Engineer: The target is large ribosomal subunit protein uL16c from Barbarea verna: MLSPKRTRFRKQHRGRLKGISSRGNRICFGRYALQTLEPAWITSRQIEAGRRAMTRNVRRGGKIWVRIFPDKPVTVRPAETRMGSGKGSPEYWVAVVKPGKILYEMGGVPENIARKAISIAASKMPIKTQFIISE

The starting nanobody, numbered sequentially along its chain, is: QVQLVESGGGLVQAGGSLRLSCGASGTGFSVVVMGWYRQASGKQRELVASIFIGGDAFYADSVKGRFTISRDNAKNTVYLQMNSLKPEDTAVYYCKAQIRTSRGLYDYWGQGTQVTVSS

The predicted pose of the binder on its target:
Amino acid sequence: MLSPKRTRFRKQHRGRLKGISSRGNRICFGRYALQTLEPAWITSRQIEAGRRAMTRNVRRGGKIWVRIFPDKPVTVRPAETRMGSGKGSPEYWVAVVKPGKILYEMGGVPENIARKAISIAASKMPIKTQFIISE
Amino acid sequence: QVQLVESGGGLVQAGGSLRLSCGASGTGFSVVVMGWYRQASGKQRELVASIFIGGDAFYADSVKGRFTISRDNAKNTVYLQMNSLKPEDTAVYYCKAQIRTSRGLYDYWGQGTQVTVSS
């Protein structure tokens, strides 16, 4: 178990909250971002697919921030004809997003690299998104 | 398995009103998000309005104040009340739902219903 996140070490929780919009709809860390245009649940697999796509396309020199976390568990109850002895463990995890939510940020790369990497991440999403640049 | 059926489209004069409905039929699912999209001839499909199961609604800027989305969760049905219709609202209107099933989370589309607004 990694303990630094549970201690007051580095005080990362407070610093990050200070720099983040309460609605999560503004760029906070990088120069470039992927923003939602529709509401949806986005699965942890979709989030990871987008992250991996961005990482492959900026290999080194770039920085990626993942602005959403799939904190909502979704359980699938067994069909009525199956045993009910299942634990009720989550089948998958989702993030609930509204239009305008920032999914990812990227910095430390030229715009053409960021646009390509982010467009591939966008293709992993179940909804319409847009590429945006910090001003 | 899950089917979305739209109804309520038709021909109406500018300034008129229509009410669209879309029902999700089937068993073993729950609806997460439902919404309406439209596609005018020669254009890309665009979001018109959508609503979460909890009632939060979202609208395209072009329809705010004129259209109202609502849902009946017991019937898995969504409604779009379209008032003050304009010729530019002419399009095929599609219902879309994000649906949780025993196999996962999936998107479903209806077949579409034509709305025509004459000047």

Analyst: Structures and outcomes here are all computed, with every verdict on binding drawn from a predicted interface rather than a measurement.

Engineer: Does changing the binder's Ser50 to Val and Asp56 to Glu damage the interface?

Analyst: No, predicted binding holds about level. In CDR2, Val50 rests on target Pro39 as serine does, and Glu56 keeps the salt bridge to target Lys98. Binder Val33 gains contact with target Trp41, while binder Lys96 loses its salt bridge to target Glu38. Neither mutation is kept.

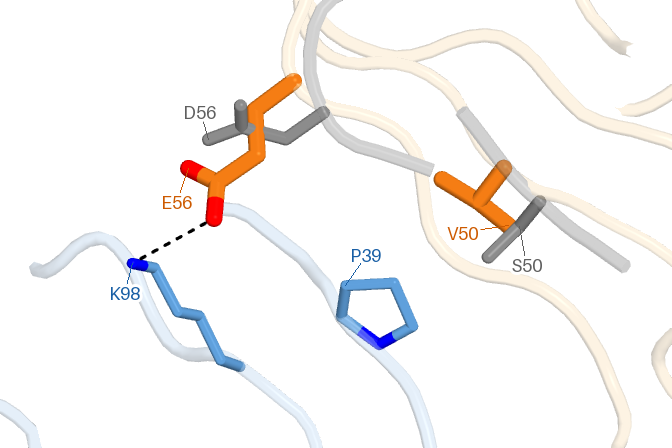
Ser50 to Val and Asp56 to Glu beside target Pro39 and Lys98, with old side chains gray, new ones orange and target residues blue. Dashes in these pictures mark polar contacts in a single prediction; a bond that most other predictions lack is treated as absent in the text.

Engineer: Tell me plainly whether Ser50 to Glu with Asp107 to Tyr helps or harms.

Analyst: It harms predicted binding badly, leaving no reliable docking. Burying a charge against target Pro39 could be costly, but CDR3's Asp107, which grazes target Pro126, changes too. The parent sequence stays.

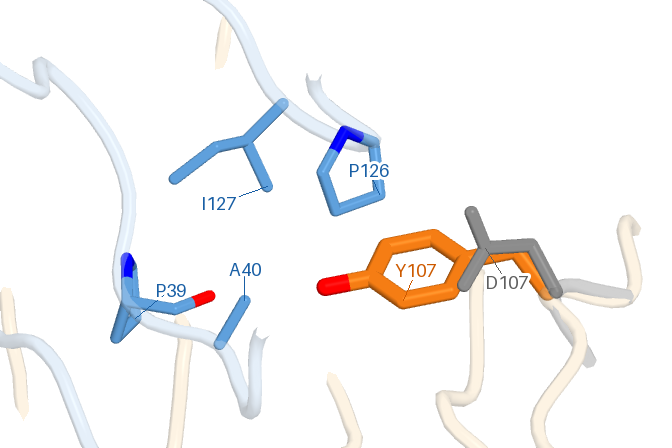
Asp107 to Tyr, overlaid on the parent's pose near target Pro126 and Ile127.

Engineer: If I introduce Phe52 to Asp and Gln98 to Ile, does binding go down?

Analyst: Yes, it is predicted to drop steeply, and the placement becomes uncertain. In the parent sequence, CDR2's Phe52 covers target Pro39, Ala40 and Val96, a nonpolar patch ill suited to aspartate. CDR3's Gln98 hydrogen-bonds to the backbone of target Trp41, which an isoleucine side chain cannot do. Either loss could matter.

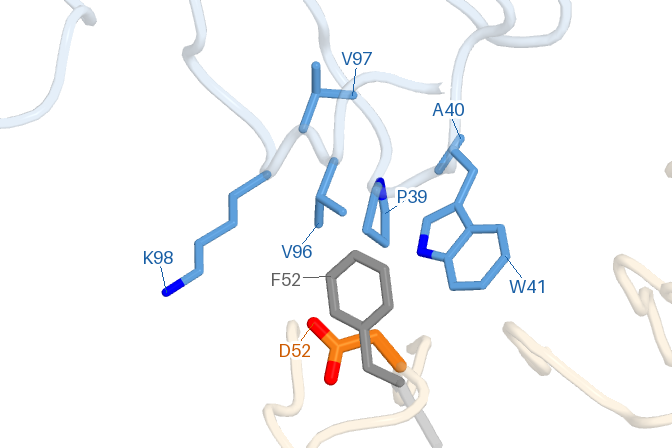
Phe52 to Asp, overlaid on the parent's pose near target Pro39, Ala40 and Val96.

Engineer: Is Val33 to Ala with Phe58 to Ser expected to enhance or reduce affinity?

Analyst: Expected to reduce it greatly, with no dependable pose. CDR2's Phe58 normally lies across target Pro39, Lys98 and Pro99, while CDR1's Val33 skims Pro39 and Ala40. Shrinking both probably removes too much nonpolar surface.

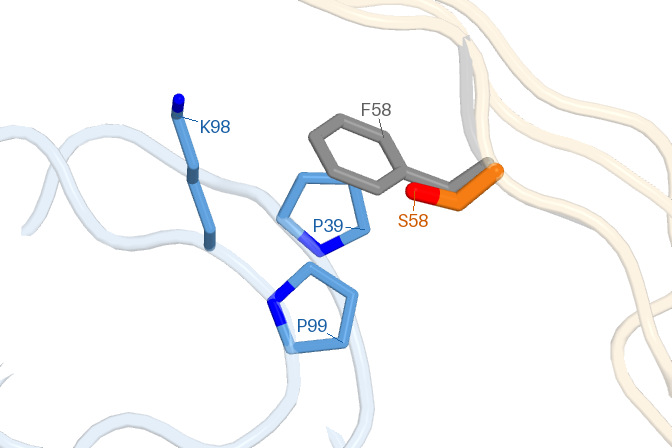
Phe58 to Ser, overlaid on the parent's pose near target Pro39, Lys98 and Pro99.

Engineer: Which way does affinity move with Asp56 to Glu and Ser102 to Arg?

Analyst: Upward, in the prediction. In CDR3, Arg102 lays its long side chain against target Val76, which serine only brushes, and binder Thr101 and Gly104 gain backbone hydrogen bonds to target Tyr92. Glu56 still pairs with target Lys98. Its earlier neutral showing points toward the arginine, though neither mutation appears alone. Both enter the parent sequence.

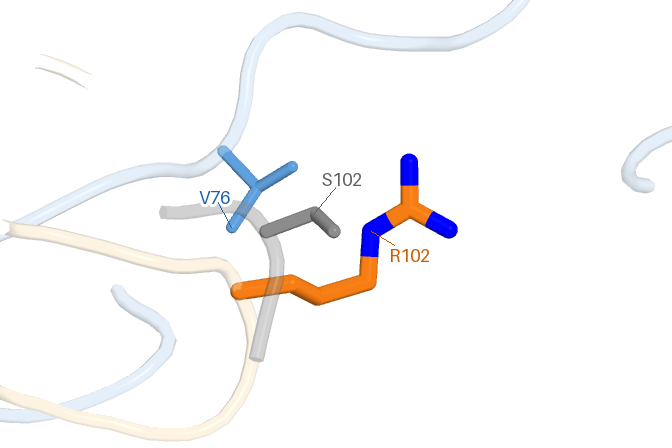
Ser102 to Arg beside target Val76.

Engineer: Would Ser50 to Phe with Thr101 to Phe damage the interface?

Analyst: Yes, binding likely suffers. Phe50 still meets target Pro39, but binder Phe58 loses that contact and framework Leu47 leaves target Glu38, suggesting crowding. Binder residues 101 and 104 both lose their backbone bonds to target Tyr92. The variant is dropped.

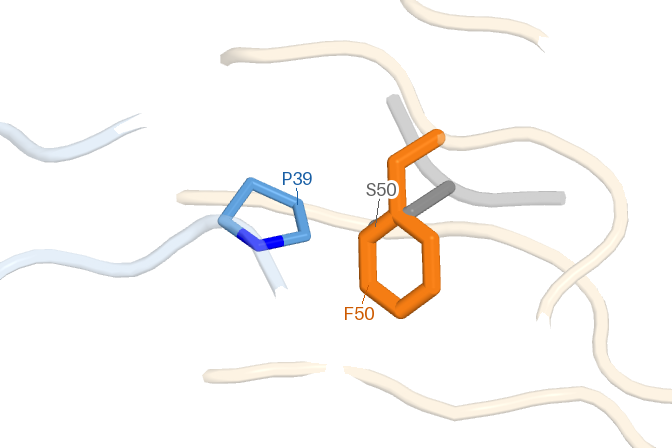
Ser50 to Phe beside target Pro39.

Engineer: Does Leu105 to Asn with Asp107 to Gly help or harm?

Analyst: It does severe harm in the model. CDR3's Leu105 sits against target Trp41, Thr43 and Tyr92, whereas asparagine only grazes that area, probably being too polar for the aromatic rings. Gly107 makes no lasting contact, and binder Thr101 loses its bond to target Tyr92.

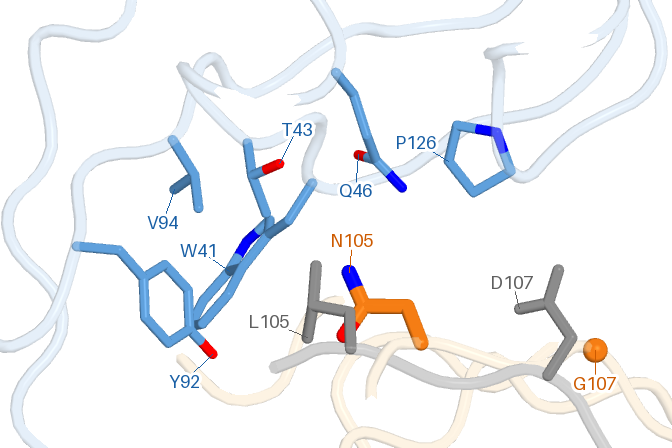
Leu105 to Asn and Asp107 to Gly near target Trp41, Thr43, Tyr92 and Pro126.

Engineer: If I introduce Val33 to Leu and Leu105 to Val, does binding go down?

Analyst: No, predicted binding goes up. The longer Leu33 settles onto target Pro39 as binder Ser50 loses that contact. Val105 retains target Trp41, Thr43 and Tyr92, and binder Phe52 now reaches Trp41 too. The pair may simply fit the surface more snugly, and both join the parent sequence.

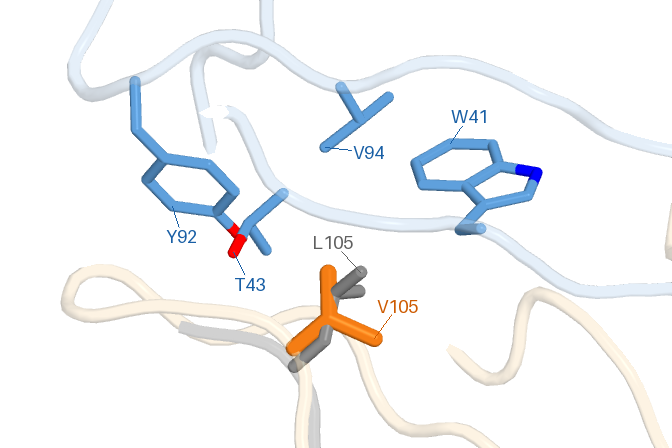
Leu105 to Val beside target Trp41, Thr43 and Tyr92.

Engineer: What is expected of Leu33 to Thr with Phe52 to His?

Analyst: Much lower affinity, with no trustworthy docking. Both binder positions normally press on target Pro39, and both become more polar. Histidine keeps a ring but may be a poor substitute on this greasy patch.

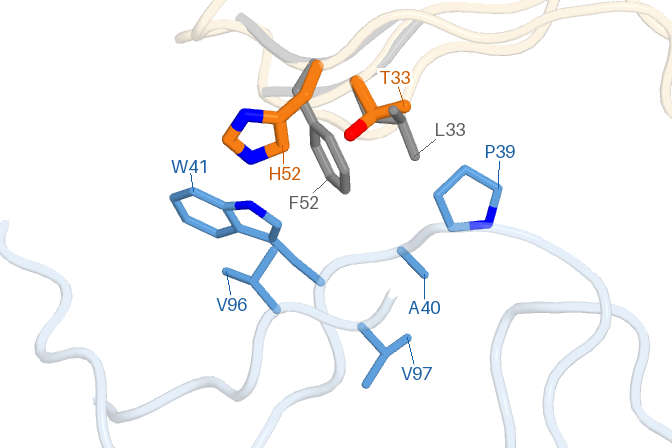
Leu33 to Thr and Phe52 to His, overlaid on the parent's pose near target Pro39, Trp41 and Val96.

Engineer: Where does affinity go with Phe52 to Val, Arg103 to Leu and Gly104 to Phe?

Analyst: Sharply downward in the prediction, again without a settled pose. Valine is nonpolar but probably too small to span target Pro39, Ala40, Trp41 and Val96 as Phe52 does. The other mutations add nonpolar bulk where CDR3 meets target Tyr92, so the cause is unresolved.

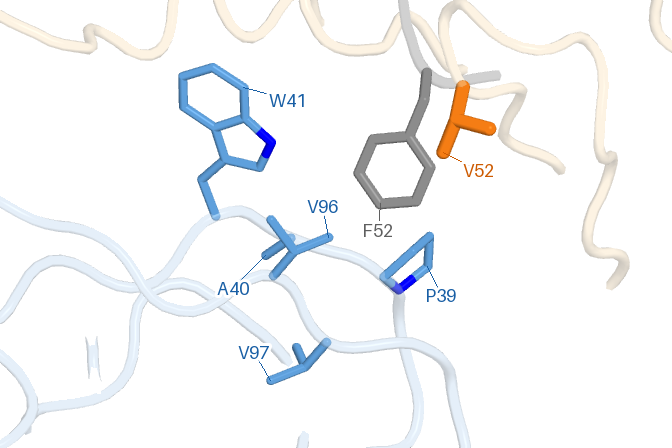
Phe52 to Val near target Pro39, Ala40, Trp41 and Val96.

Engineer: Does Gln98 to Met with Val105 to Gln damage the interface?

Analyst: Yes, binding likely suffers greatly. Met98 keeps target Ala40 but gives up Trp41 and the hydrogen bond to its backbone. Gln105 picks up a bond to that backbone yet loses target Thr43, and binder Thr101 lets go of target Tyr92. Relocating the glutamine apparently doesn't compensate.

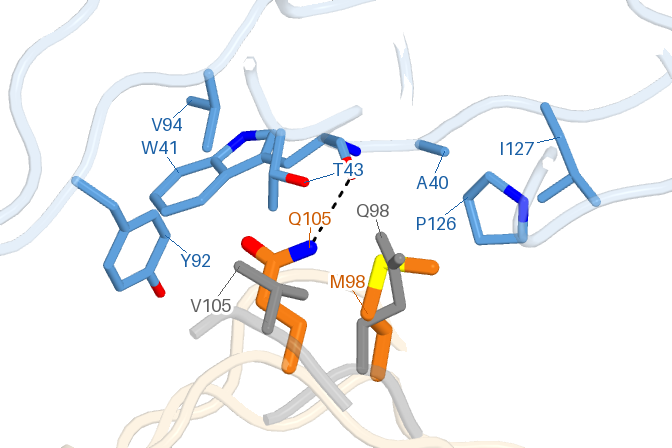
Gln98 to Met and Val105 to Gln near target Ala40, Trp41, Thr43 and Tyr92.

Engineer: Do Phe29 to Tyr, Arg100 to Pro and Thr101 to Asp together help or harm?

Analyst: They help, by prediction. CDR1's Tyr29 lies on target Val76 and Pro78, where phenylalanine has no stable contact. Pro100 keeps target Trp41, trades Val74 for Val76 and may stiffen CDR3. Asp101 preserves the backbone bond to target Tyr92. The credit can't be divided, and all three enter the parent sequence.

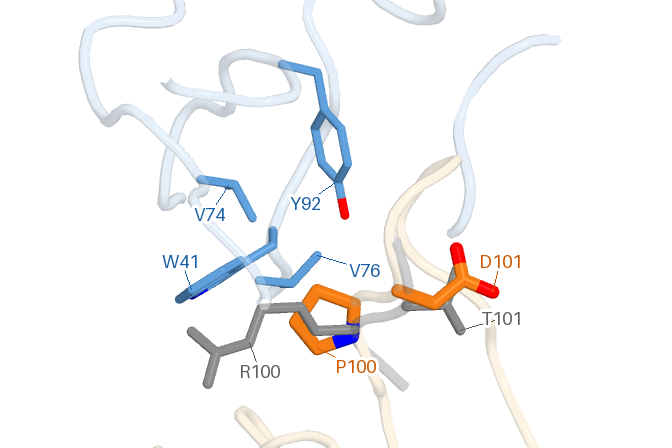
Arg100 to Pro and Thr101 to Asp near target Trp41, Val74, Val76 and Tyr92.

Engineer: If I introduce Gly28 to Pro and Val32 to Trp, does binding go down?

Analyst: Yes, it drops in the model. In CDR1, Pro28 stays peripheral, while Trp32 extends beyond target Trp41 to Val74, Tyr92 and Val94. However, binder Gln98 and Pro100 stop packing against Trp41, and binder Leu33 leaves target Pro39. The large ring seems to displace its neighbours.

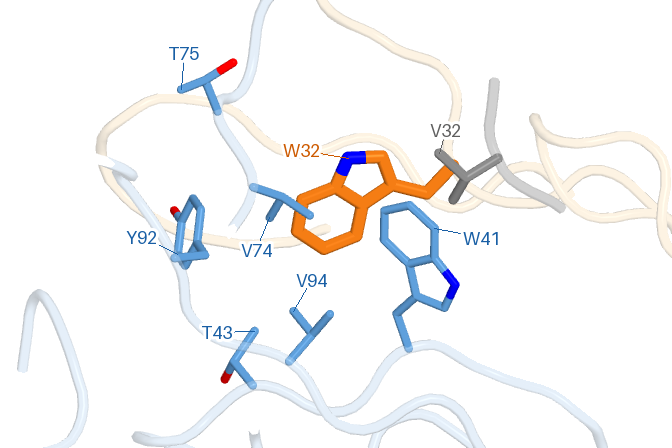
Val32 to Trp beside target Trp41, Val74, Tyr92 and Val94.

Engineer: Is Gly104 to Leu with Val105 to Leu expected to enhance or reduce affinity?

Analyst: Expected to reduce it greatly. Both positions keep their target partners, although binder Pro100 slips off target Trp41, so contacts explain little. Leu105 is tolerated in earlier parent sequences, which suggests the loop may need glycine's flexibility at 104.

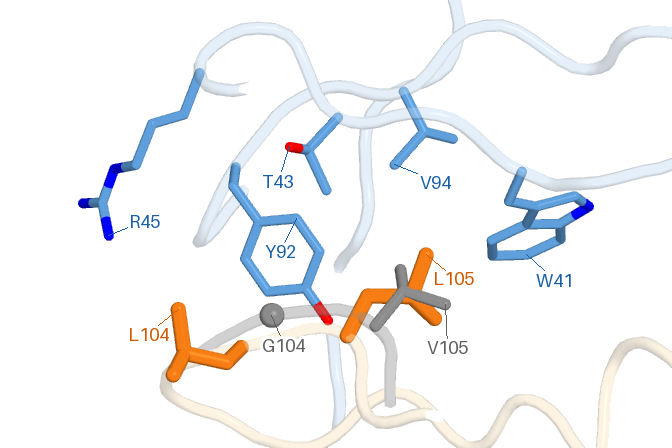
Gly104 to Leu and Val105 to Leu near target Trp41, Thr43 and Tyr92.

Engineer: Which direction does affinity take with Phe58 to Thr and Asp101 to Ile?

Analyst: Far downward, as modelled. Thr58 keeps only target Pro99, losing Pro39 and Lys98, probably for want of the broad ring. Ile101 retains the backbone bond to target Tyr92, but may still share the blame.

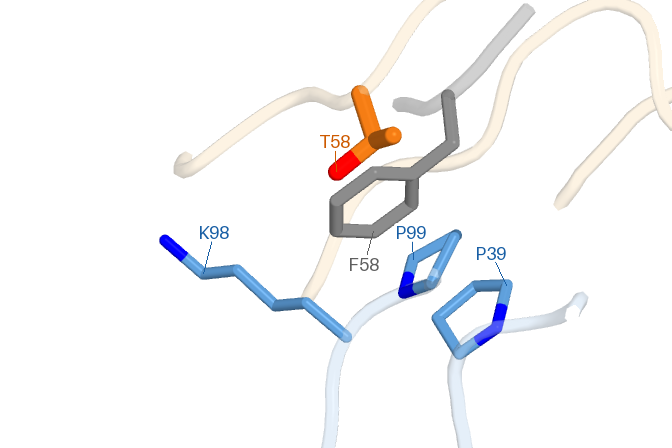
Phe58 to Thr near target Pro39, Lys98 and Pro99.

Engineer: Would Asp101 to Met with Val105 to Glu damage the interface?

Analyst: Yes, binding likely suffers heavily. Glu105 leaves target Trp41 and Thr43 and only skims Tyr92, consistent with a site that disfavors charge. Met101 holds its backbone bond to target Tyr92, but binder Gly104 loses its own.

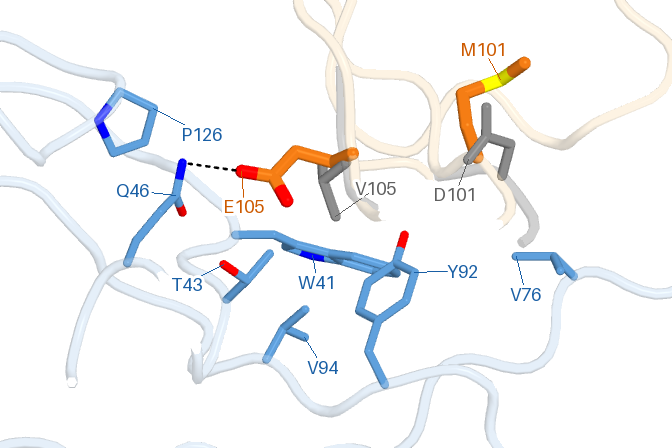
Asp101 to Met and Val105 to Glu near target Trp41, Thr43 and Tyr92.

Engineer: Which design comes out best overall?

Analyst: The one carrying Tyr29, Leu33, Glu56, Pro100, Asp101, Arg102 and Val105. It has a confidently modelled interface and far better predicted binding than the start: QVQLVESGGGLVQAGGSLRLSCGASGTGYSVVLMGWYRQASGKQRELVASIFIGGEAFYADSVKGRFTISRDNAKNTVYLQMNSLKPEDTAVYYCKAQIPDRRGVYDYWGQGTQVTVSS

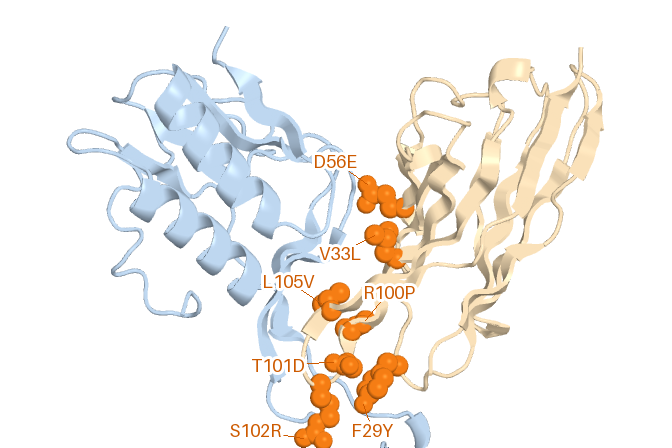
The whole final complex, with the target pale blue, the binder pale orange and side chains that differ from the start as orange spheres.

Engineer: What does this target want from a binder?

Analyst: The predictions favor nonpolar cover from target Pro39 to Trp41, supplied by binder Phe52, Phe58 and the moderately sized Val32 and Leu33. Around that, binder Gln98 bonds to the backbone of target Trp41, an acid at 56 pairs with target Lys98, and framework Tyr37 bonds to target Glu38.

They also favor a compact hydrophobic residue at binder 105 against target Trp41 and Tyr92, backbone bonds from Asp101 and Gly104 to Tyr92, and Tyr29, Pro100 and Arg102 around target Val76.

Although mutations are only seen in combination, the predictions argue against shrinking either phenylalanine or making it polar, replacing Gln98, putting polar groups at 105, and adding much bulk at 32, 50 or 104. Large nonpolar residues at 101 also appear only in variants predicted to bind worse.